The target is UDP-N-acetylmuramoyl-L-alanyl-D-glutamate-2,6-diaminopimelate ligase from the Parcubacteria group.

Target sequence: MIKIVIVNNFQENRINQLIQRVFSKNFPTEILVTHINNLKNVILGNNNLYVIYNSDDDSINKIIKEIDCQKIDFGFNDEADFKVSDANITNDAINFKLNFKGNSVPIWLKNDSHTNNADEIYNFLSIICAGNLLGLNIIEISESLNG

Starting minibinder sequence: DKELEWFKKKLLKRIKEKGRYKPGTEERLEWLLKQFKKLIESLGREGKSEEYAREQIKDFGIYLHLAYGLDPEDPIMQELYKFAFERFLEVKNQ

The predicted pose of the binder on its target:
Amino acid sequence: MIKIVIVNNFQENRINQLIQRVFSKNFPTEILVTHINNLKNVILGNNNLYVIYNSDDDSINKIIKEIDCQKIDFGFNDEADFKVSDANITNDAINFKLNFKGNSVPIWLKNDSHTNNADEIYNFLSIICAGNLLGLNIIEISESLNG
Amino acid sequence: DKELEWFKKKLLKRIKEKGRYKPGTEERLEWLLKQFKKLIESLGREGKSEEYAREQIKDFGIYLHLAYGLDPEDPIMQELYKFAFERFLEVKNQ
């Protein structure tokens, strides 16, 4: 039964890969990634879903506020439920401070993309947020992301 | 890197004493130490403040504590913080 829907318009394949890496043994069918334009169809008739999205993306923000669903967001913005600060990105590594529920947790992850852009941070945040909603510890999720 | 190898060996001993060692821990710790040194050097090159560098060093110690149970007050951890800050200053002052 789907419990969590990650909204992402461009990184679906990468997010699916990360879902498999982290959740395949414990939550093989509970997490779905979808484009924002498909969200209403995915949540139709299921009021127990959590929707996870990048609130730094205004195209998502404009649409998702009109959809009646349980929402958890992530991003660099000050209003995010899972907020990133102090991010450093190299070809080999990504590190940042993750702020949630009044706590601040440093995170260190391999940069599998080998690029110097923020997309992989957002991909990791999608997985961390999803795992935390399923009851997993942030450090446990981050270590699983490293493989 | 002889310094990082020394820190890795000493920290692995502590991780084993805490019961937090598992397959892959040595390779992960080696990677972490290497990336931490690279971060510290980049902060020096970018001319970041000493306060910011000390904050980043403290955060790395917090990560090691959360992931492996390492005591922030352990003498080996204190030596790691000192090594990192000295490296930051060395790079910044070049």

Every structure and outcome we discuss comes from prediction, with no affinity measured.

## Candidate 1: F36K

We begin with F36K, in the binder's second helix, and computed binding goes down. The phenylalanine rests against the target's W108, whereas lysine only grazes it. A flexible, charged side chain is probably a poor substitute for a nonpolar ring beside that tryptophan. The starting design remains our incumbent, the best so far.

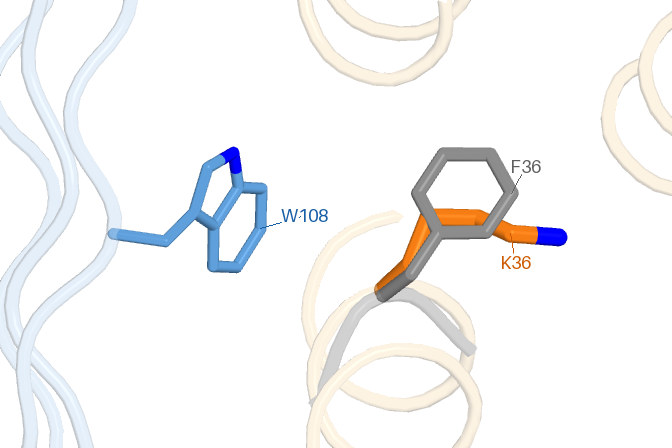
F36K beside target W108, with the old side chain in gray, the new one in orange and the target in blue. The close-ups each come from a single predicted structure, whose polar contacts are dashed; the text goes by what most predictions agree on, which may be fewer bonds.

## Candidate 2: W6Y

The swap W6Y, in the first helix, is expected to help. Neither ring makes a lasting contact with the target, and elsewhere the binder's R28 stops leaning on target N146, so the contacts don't explain the gain. We carry W6Y forward in a new incumbent.

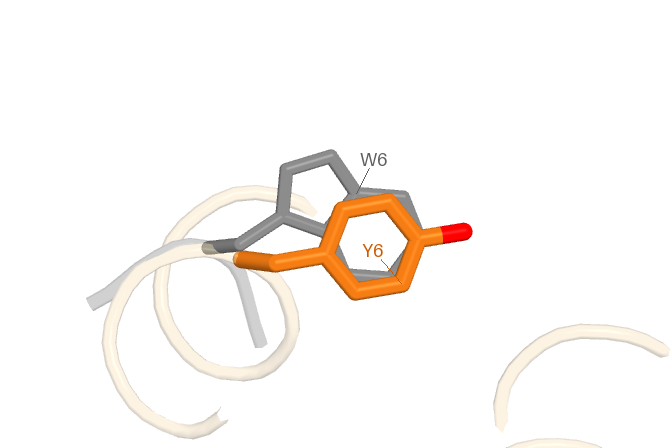
W6Y, with no target residue near enough to be drawn.

## Candidate 3: W31Q+L32V+F60Y

With W31Q+L32V+F60Y, spanning the second and third helices, computed binding goes down sharply. The binder's W31 lies across target A93, L109 and K110, while glutamine keeps only K110. The shorter valine at 32 loses its hold on target W108, though tyrosine at 60 still meets that ring.

Binder Y52 gains a hydrogen bond to target N88, and binder Q56 bonds to N88 and N95. Lost nonpolar packing plausibly outweighs these gains, but we can't blame any single swap. We keep none of them.

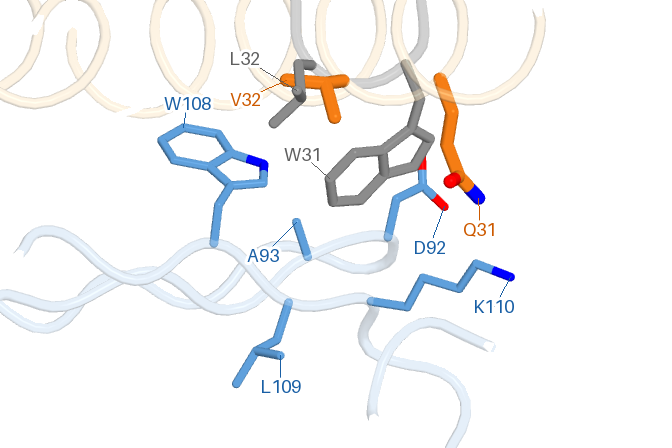
W31Q+L32V with target D92, A93, W108, L109 and K110.

## Candidate 4: Y63V

Next comes Y63V, in the third helix, which is expected to hurt badly. The tyrosine touches target P106, W108 and I139 and hydrogen-bonds to E143. Valine keeps P106 and W108 but loses the rest, suggesting that this position needs the ring's reach. The incumbent stays.

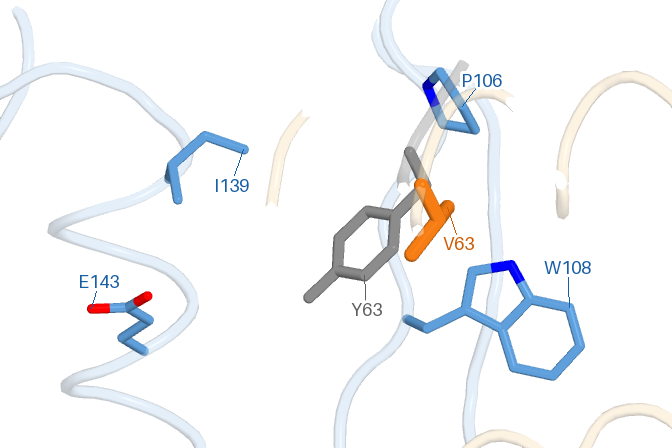
Y63V among target P106, W108, I139 and E143.

## Candidate 5: I62V

One position earlier, I62V leaves computed binding about level. Both side chains sit against the target's P106, so isoleucine's extra carbon seems dispensable. With nothing gained, the incumbent retains I62.

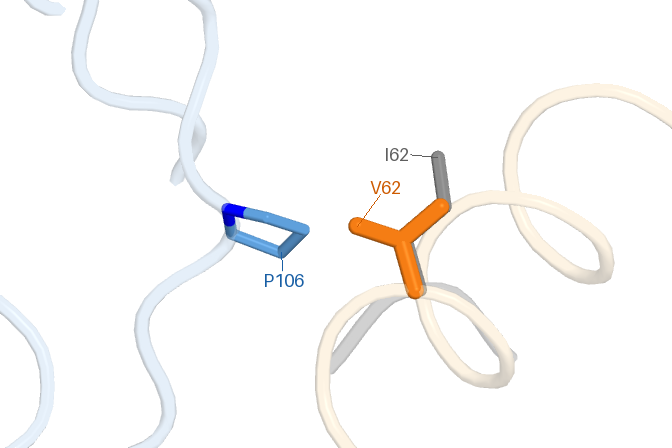
I62V next to target P106.

## Candidate 6: Q35N

Back in the second helix we have Q35N, and computed binding goes up. Glutamine contacts target A93 and W108; asparagine, with the same amide on a shorter stem, contacts only A93. It may fit more easily beside the residues surrounding W108, although the lost contact alone doesn't explain a gain. Q35N joins W6Y in the incumbent.

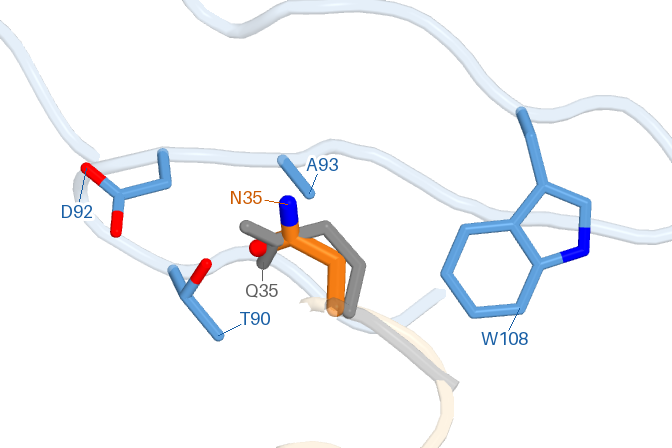
Q35N with target T90, D92, A93 and W108.

## Candidate 7: F36M

F36M, in the same helix, is expected to hurt. Methionine, like lysine earlier, hardly reaches the target's W108. Since methionine is nonpolar, hydrophobicity alone seems insufficient, and the broad, rigid ring is probably what matters. We keep the phenylalanine.

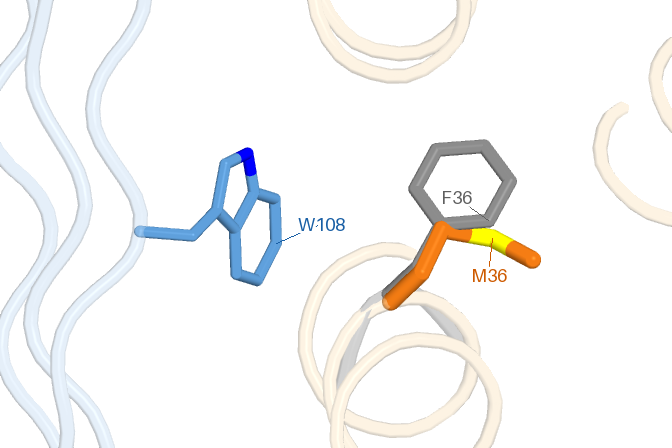
F36M beside target W108.

## Candidate 8: L66E

When the third helix takes L66E, computed binding goes down. Glutamate still lies against target I139, as leucine does. The likely cost is chemical: a carboxylate gives up some water next to a nonpolar side chain that offers nothing in return. Leucine stays.

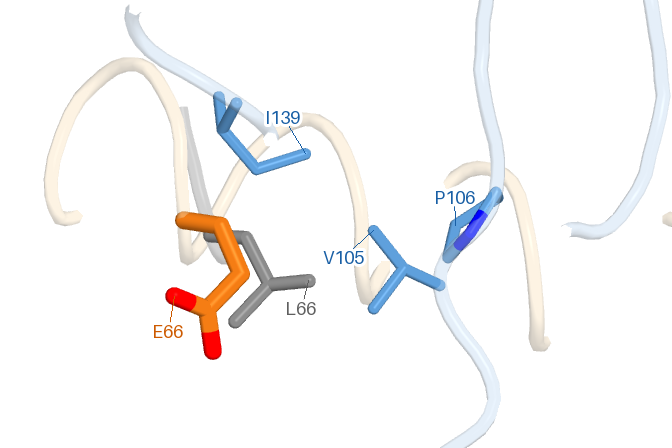
L66E near target V105, P106 and I139.

## Candidate 9: S42L

S42L, in the second helix, is expected to make little difference. Neither serine nor leucine engages the target consistently, so the added nonpolar surface apparently finds no partner. The incumbent is unchanged.

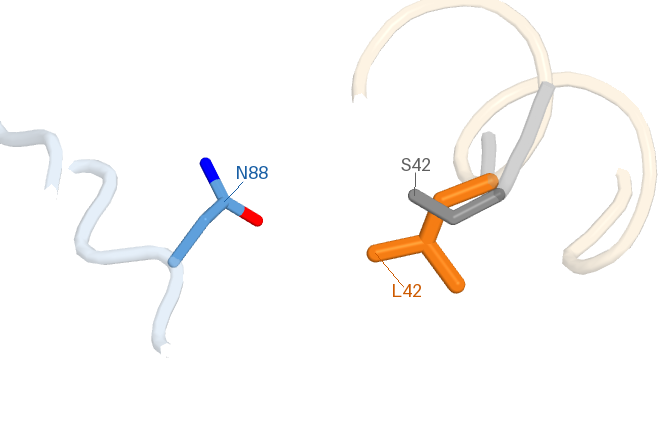
S42L with target N88.

## Candidate 10: N35P+Y52F+Y63F

Now consider N35P+Y52F+Y63F, across the second and third helices: computed binding goes down a long way. Proline at 35 still meets target A93, but proline lacks the backbone NH that a helix uses for hydrogen bonding.

The other swaps each remove a hydroxyl. Position 52 loses its hydrogen bond to target D86, and position 63 loses its bond to target E143 while keeping its ring contacts. Binder W31 also comes away from target W108. Helix strain, lost bonds or both could be responsible, and we leave all three swaps behind.

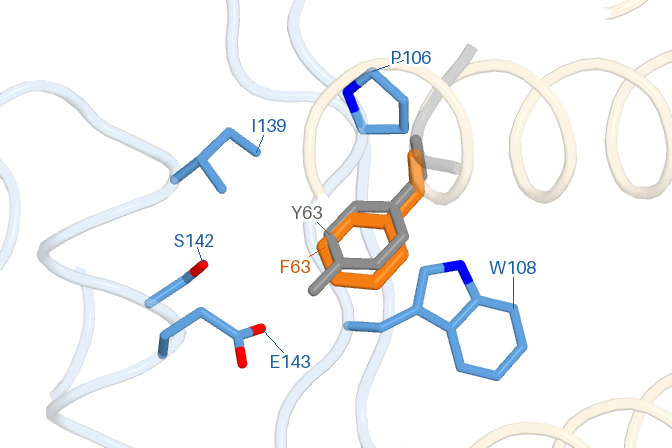
Y63F among target P106, W108, I139, S142 and E143.

## Candidate 11: H65Y

With H65Y, in the third helix, computed binding holds roughly steady. That fits a position where neither histidine nor tyrosine has a persistent partner on the target. The incumbent stands.

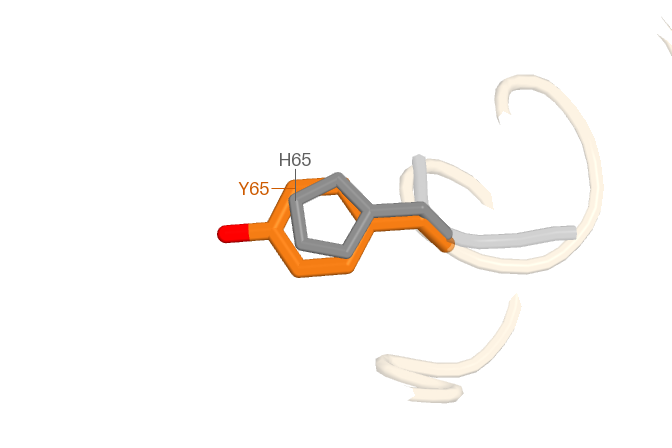
H65Y, with no target residue close enough to appear.

## Candidate 12: K38I+S42L+H65Y

The combination K38I+S42L+H65Y is expected to help. In the second helix, binder K38 gives up a salt bridge to target D92, and both I38 and L42 brush target T90. Binder Y65 still has no stable contact, while binder Q56 gains hydrogen bonds to target N88 and N95.

Those bonds may reflect better seating against the target's strands. S42L and H65Y are each neutral alone, which points to K38I or to the swaps acting together; without K38I by itself, we can't tell. All three enter the incumbent.

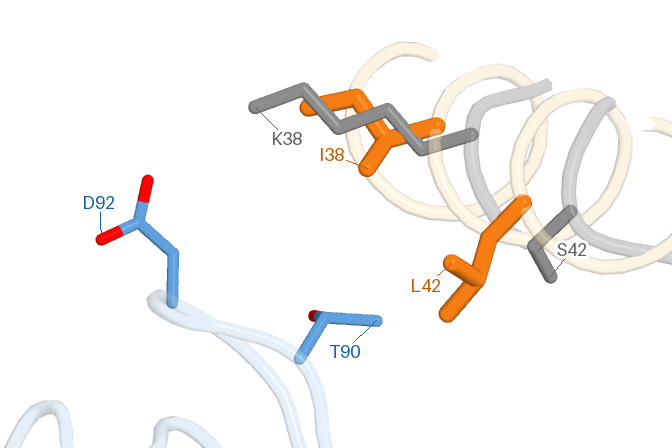
K38I+S42L beside target T90 and D92.

## Candidate 13: R28Y

Turning to R28Y, in the second helix, we see computed binding go down. Arginine hydrogen-bonds to the backbone of target W108 and forms a salt bridge with E143. Tyrosine keeps the backbone bond and both touches and hydrogen-bonds to target N146, but cannot supply the charge.

Binder K22 pairs with E143 instead, and the bonds from binder Y63 to E143 and from binder Q56 to target N95 disappear. The bulky ring may be unsettling the wider interface. We keep arginine.

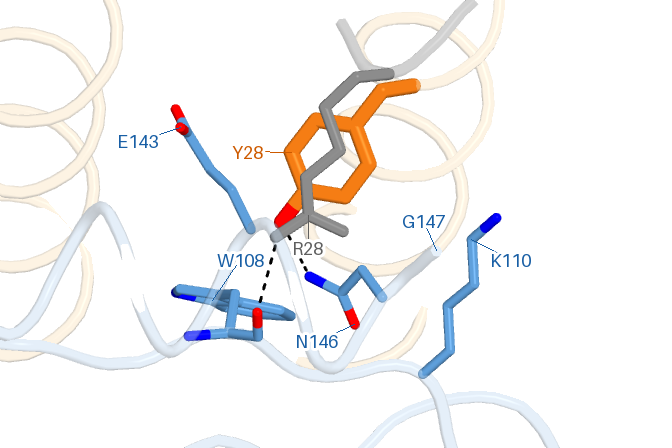
R28Y with target W108, K110, E143, N146 and G147.

## Candidate 14: R28H

At the same position, R28H is expected neither to help nor to hurt appreciably. Histidine loses the backbone bond and the salt bridge, and merely skims target N146. Again binder K22 pairs with target E143 and binder Y63 loses its bond there. This time, though, binder Q56 keeps its bonds, and binder I38 settles against target T90.

So arginine's contacts appear replaceable, and the missing charge alone can't explain the tyrosine result. The incumbent still carries R28.

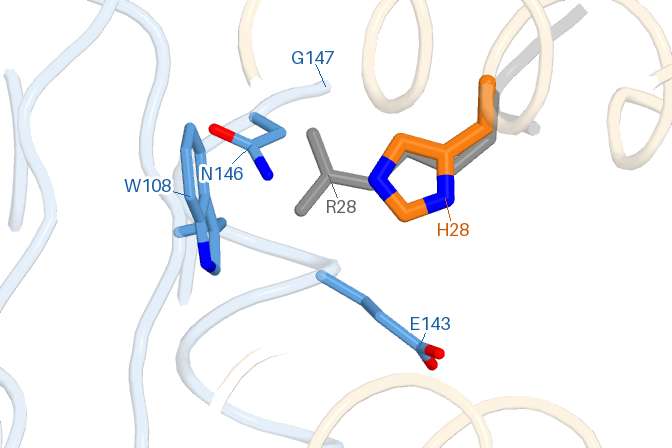
R28H with target W108, E143, N146 and G147.

## Candidate 15: L32F+L43Y+Y63R

Under L32F+L43Y+Y63R, in the second and third helices, computed binding goes down steeply. Yet the local contacts look reasonable: binder F32 meets target W108, binder Y43 hydrogen-bonds to target N88, and binder R63 keeps the tyrosine's packing partners while forming a salt bridge with target E143.

Binder K34 also gains a salt bridge to target D92, but binder Q56 loses its bonds to N88 and N95. Crowding by the larger rings, or a charge against the nonpolar patch, could account for the drop, though we can't separate these effects. The incumbent holds.

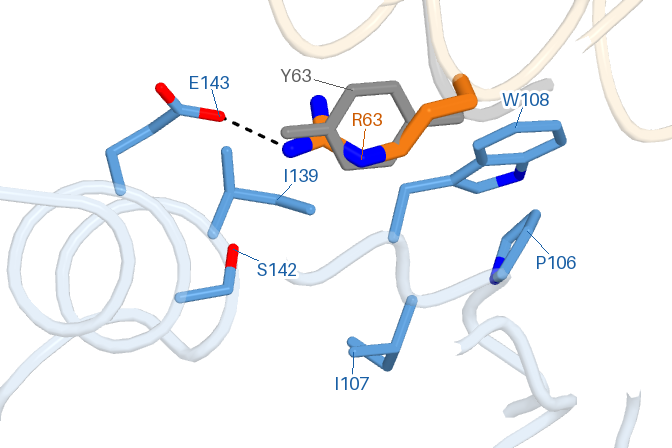
Y63R among target P106, I107, W108, I139, S142 and E143.

## The resulting design

The best design overall is candidate 12, carrying W6Y+Q35N+K38I+S42L+H65Y. Its computed binding is far above that of the starting design, and its interface is predicted with confidence.

Final sequence: DKELEYFKKKLLKRIKEKGRYKPGTEERLEWLLKNFKILIELLGREGKSEEYAREQIKDFGIYLYLAYGLDPEDPIMQELYKFAFERFLEVKNQ

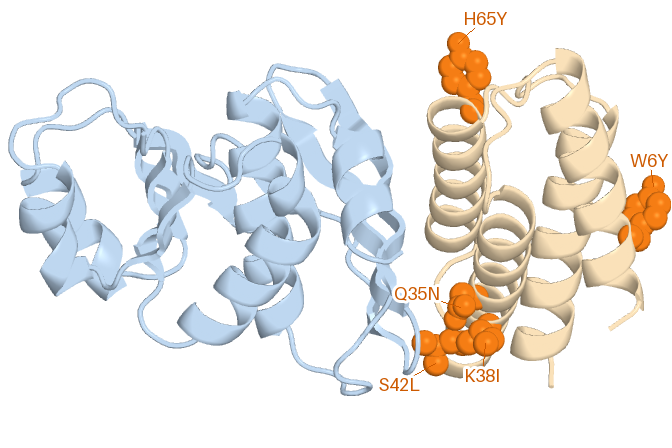
The whole final complex, with the target in pale blue, the binder in pale orange and the side chains that differ from the start as orange spheres.

So what does this target want? The predictions favor a nonpolar cradle for its W108, built from binder W31, L32, F36, L39, F60 and Y63. Phenylalanine is preferred at 36 and tyrosine at 63, where every candidate with a replacement fares far worse, although only valine is tested alone. Nearby, target P106 accepts isoleucine or valine at binder position 62, and target I139 favors leucine over glutamate at 66.

Around that core, the modelled interface is polar. Binder E55 and D59 pair with target K97, and binder Q56 bonds to target N88 and N95, though no swap tests them directly. Binder R28 pairs with target E143, with histidine doing about as well at that position. The predictions also favor the shorter amide at 35, tyrosine at 6, and I38, L42 and Y65 as a group.

They argue against losing the ring at 36, shrinking 63, putting an acid at 66 or placing tyrosine at 28. Less directly, they caution against trimming 31 and 32 together or putting proline in the second helix. Above all, they favor keeping the close, nonpolar fit over the target's P106, W108 and I139.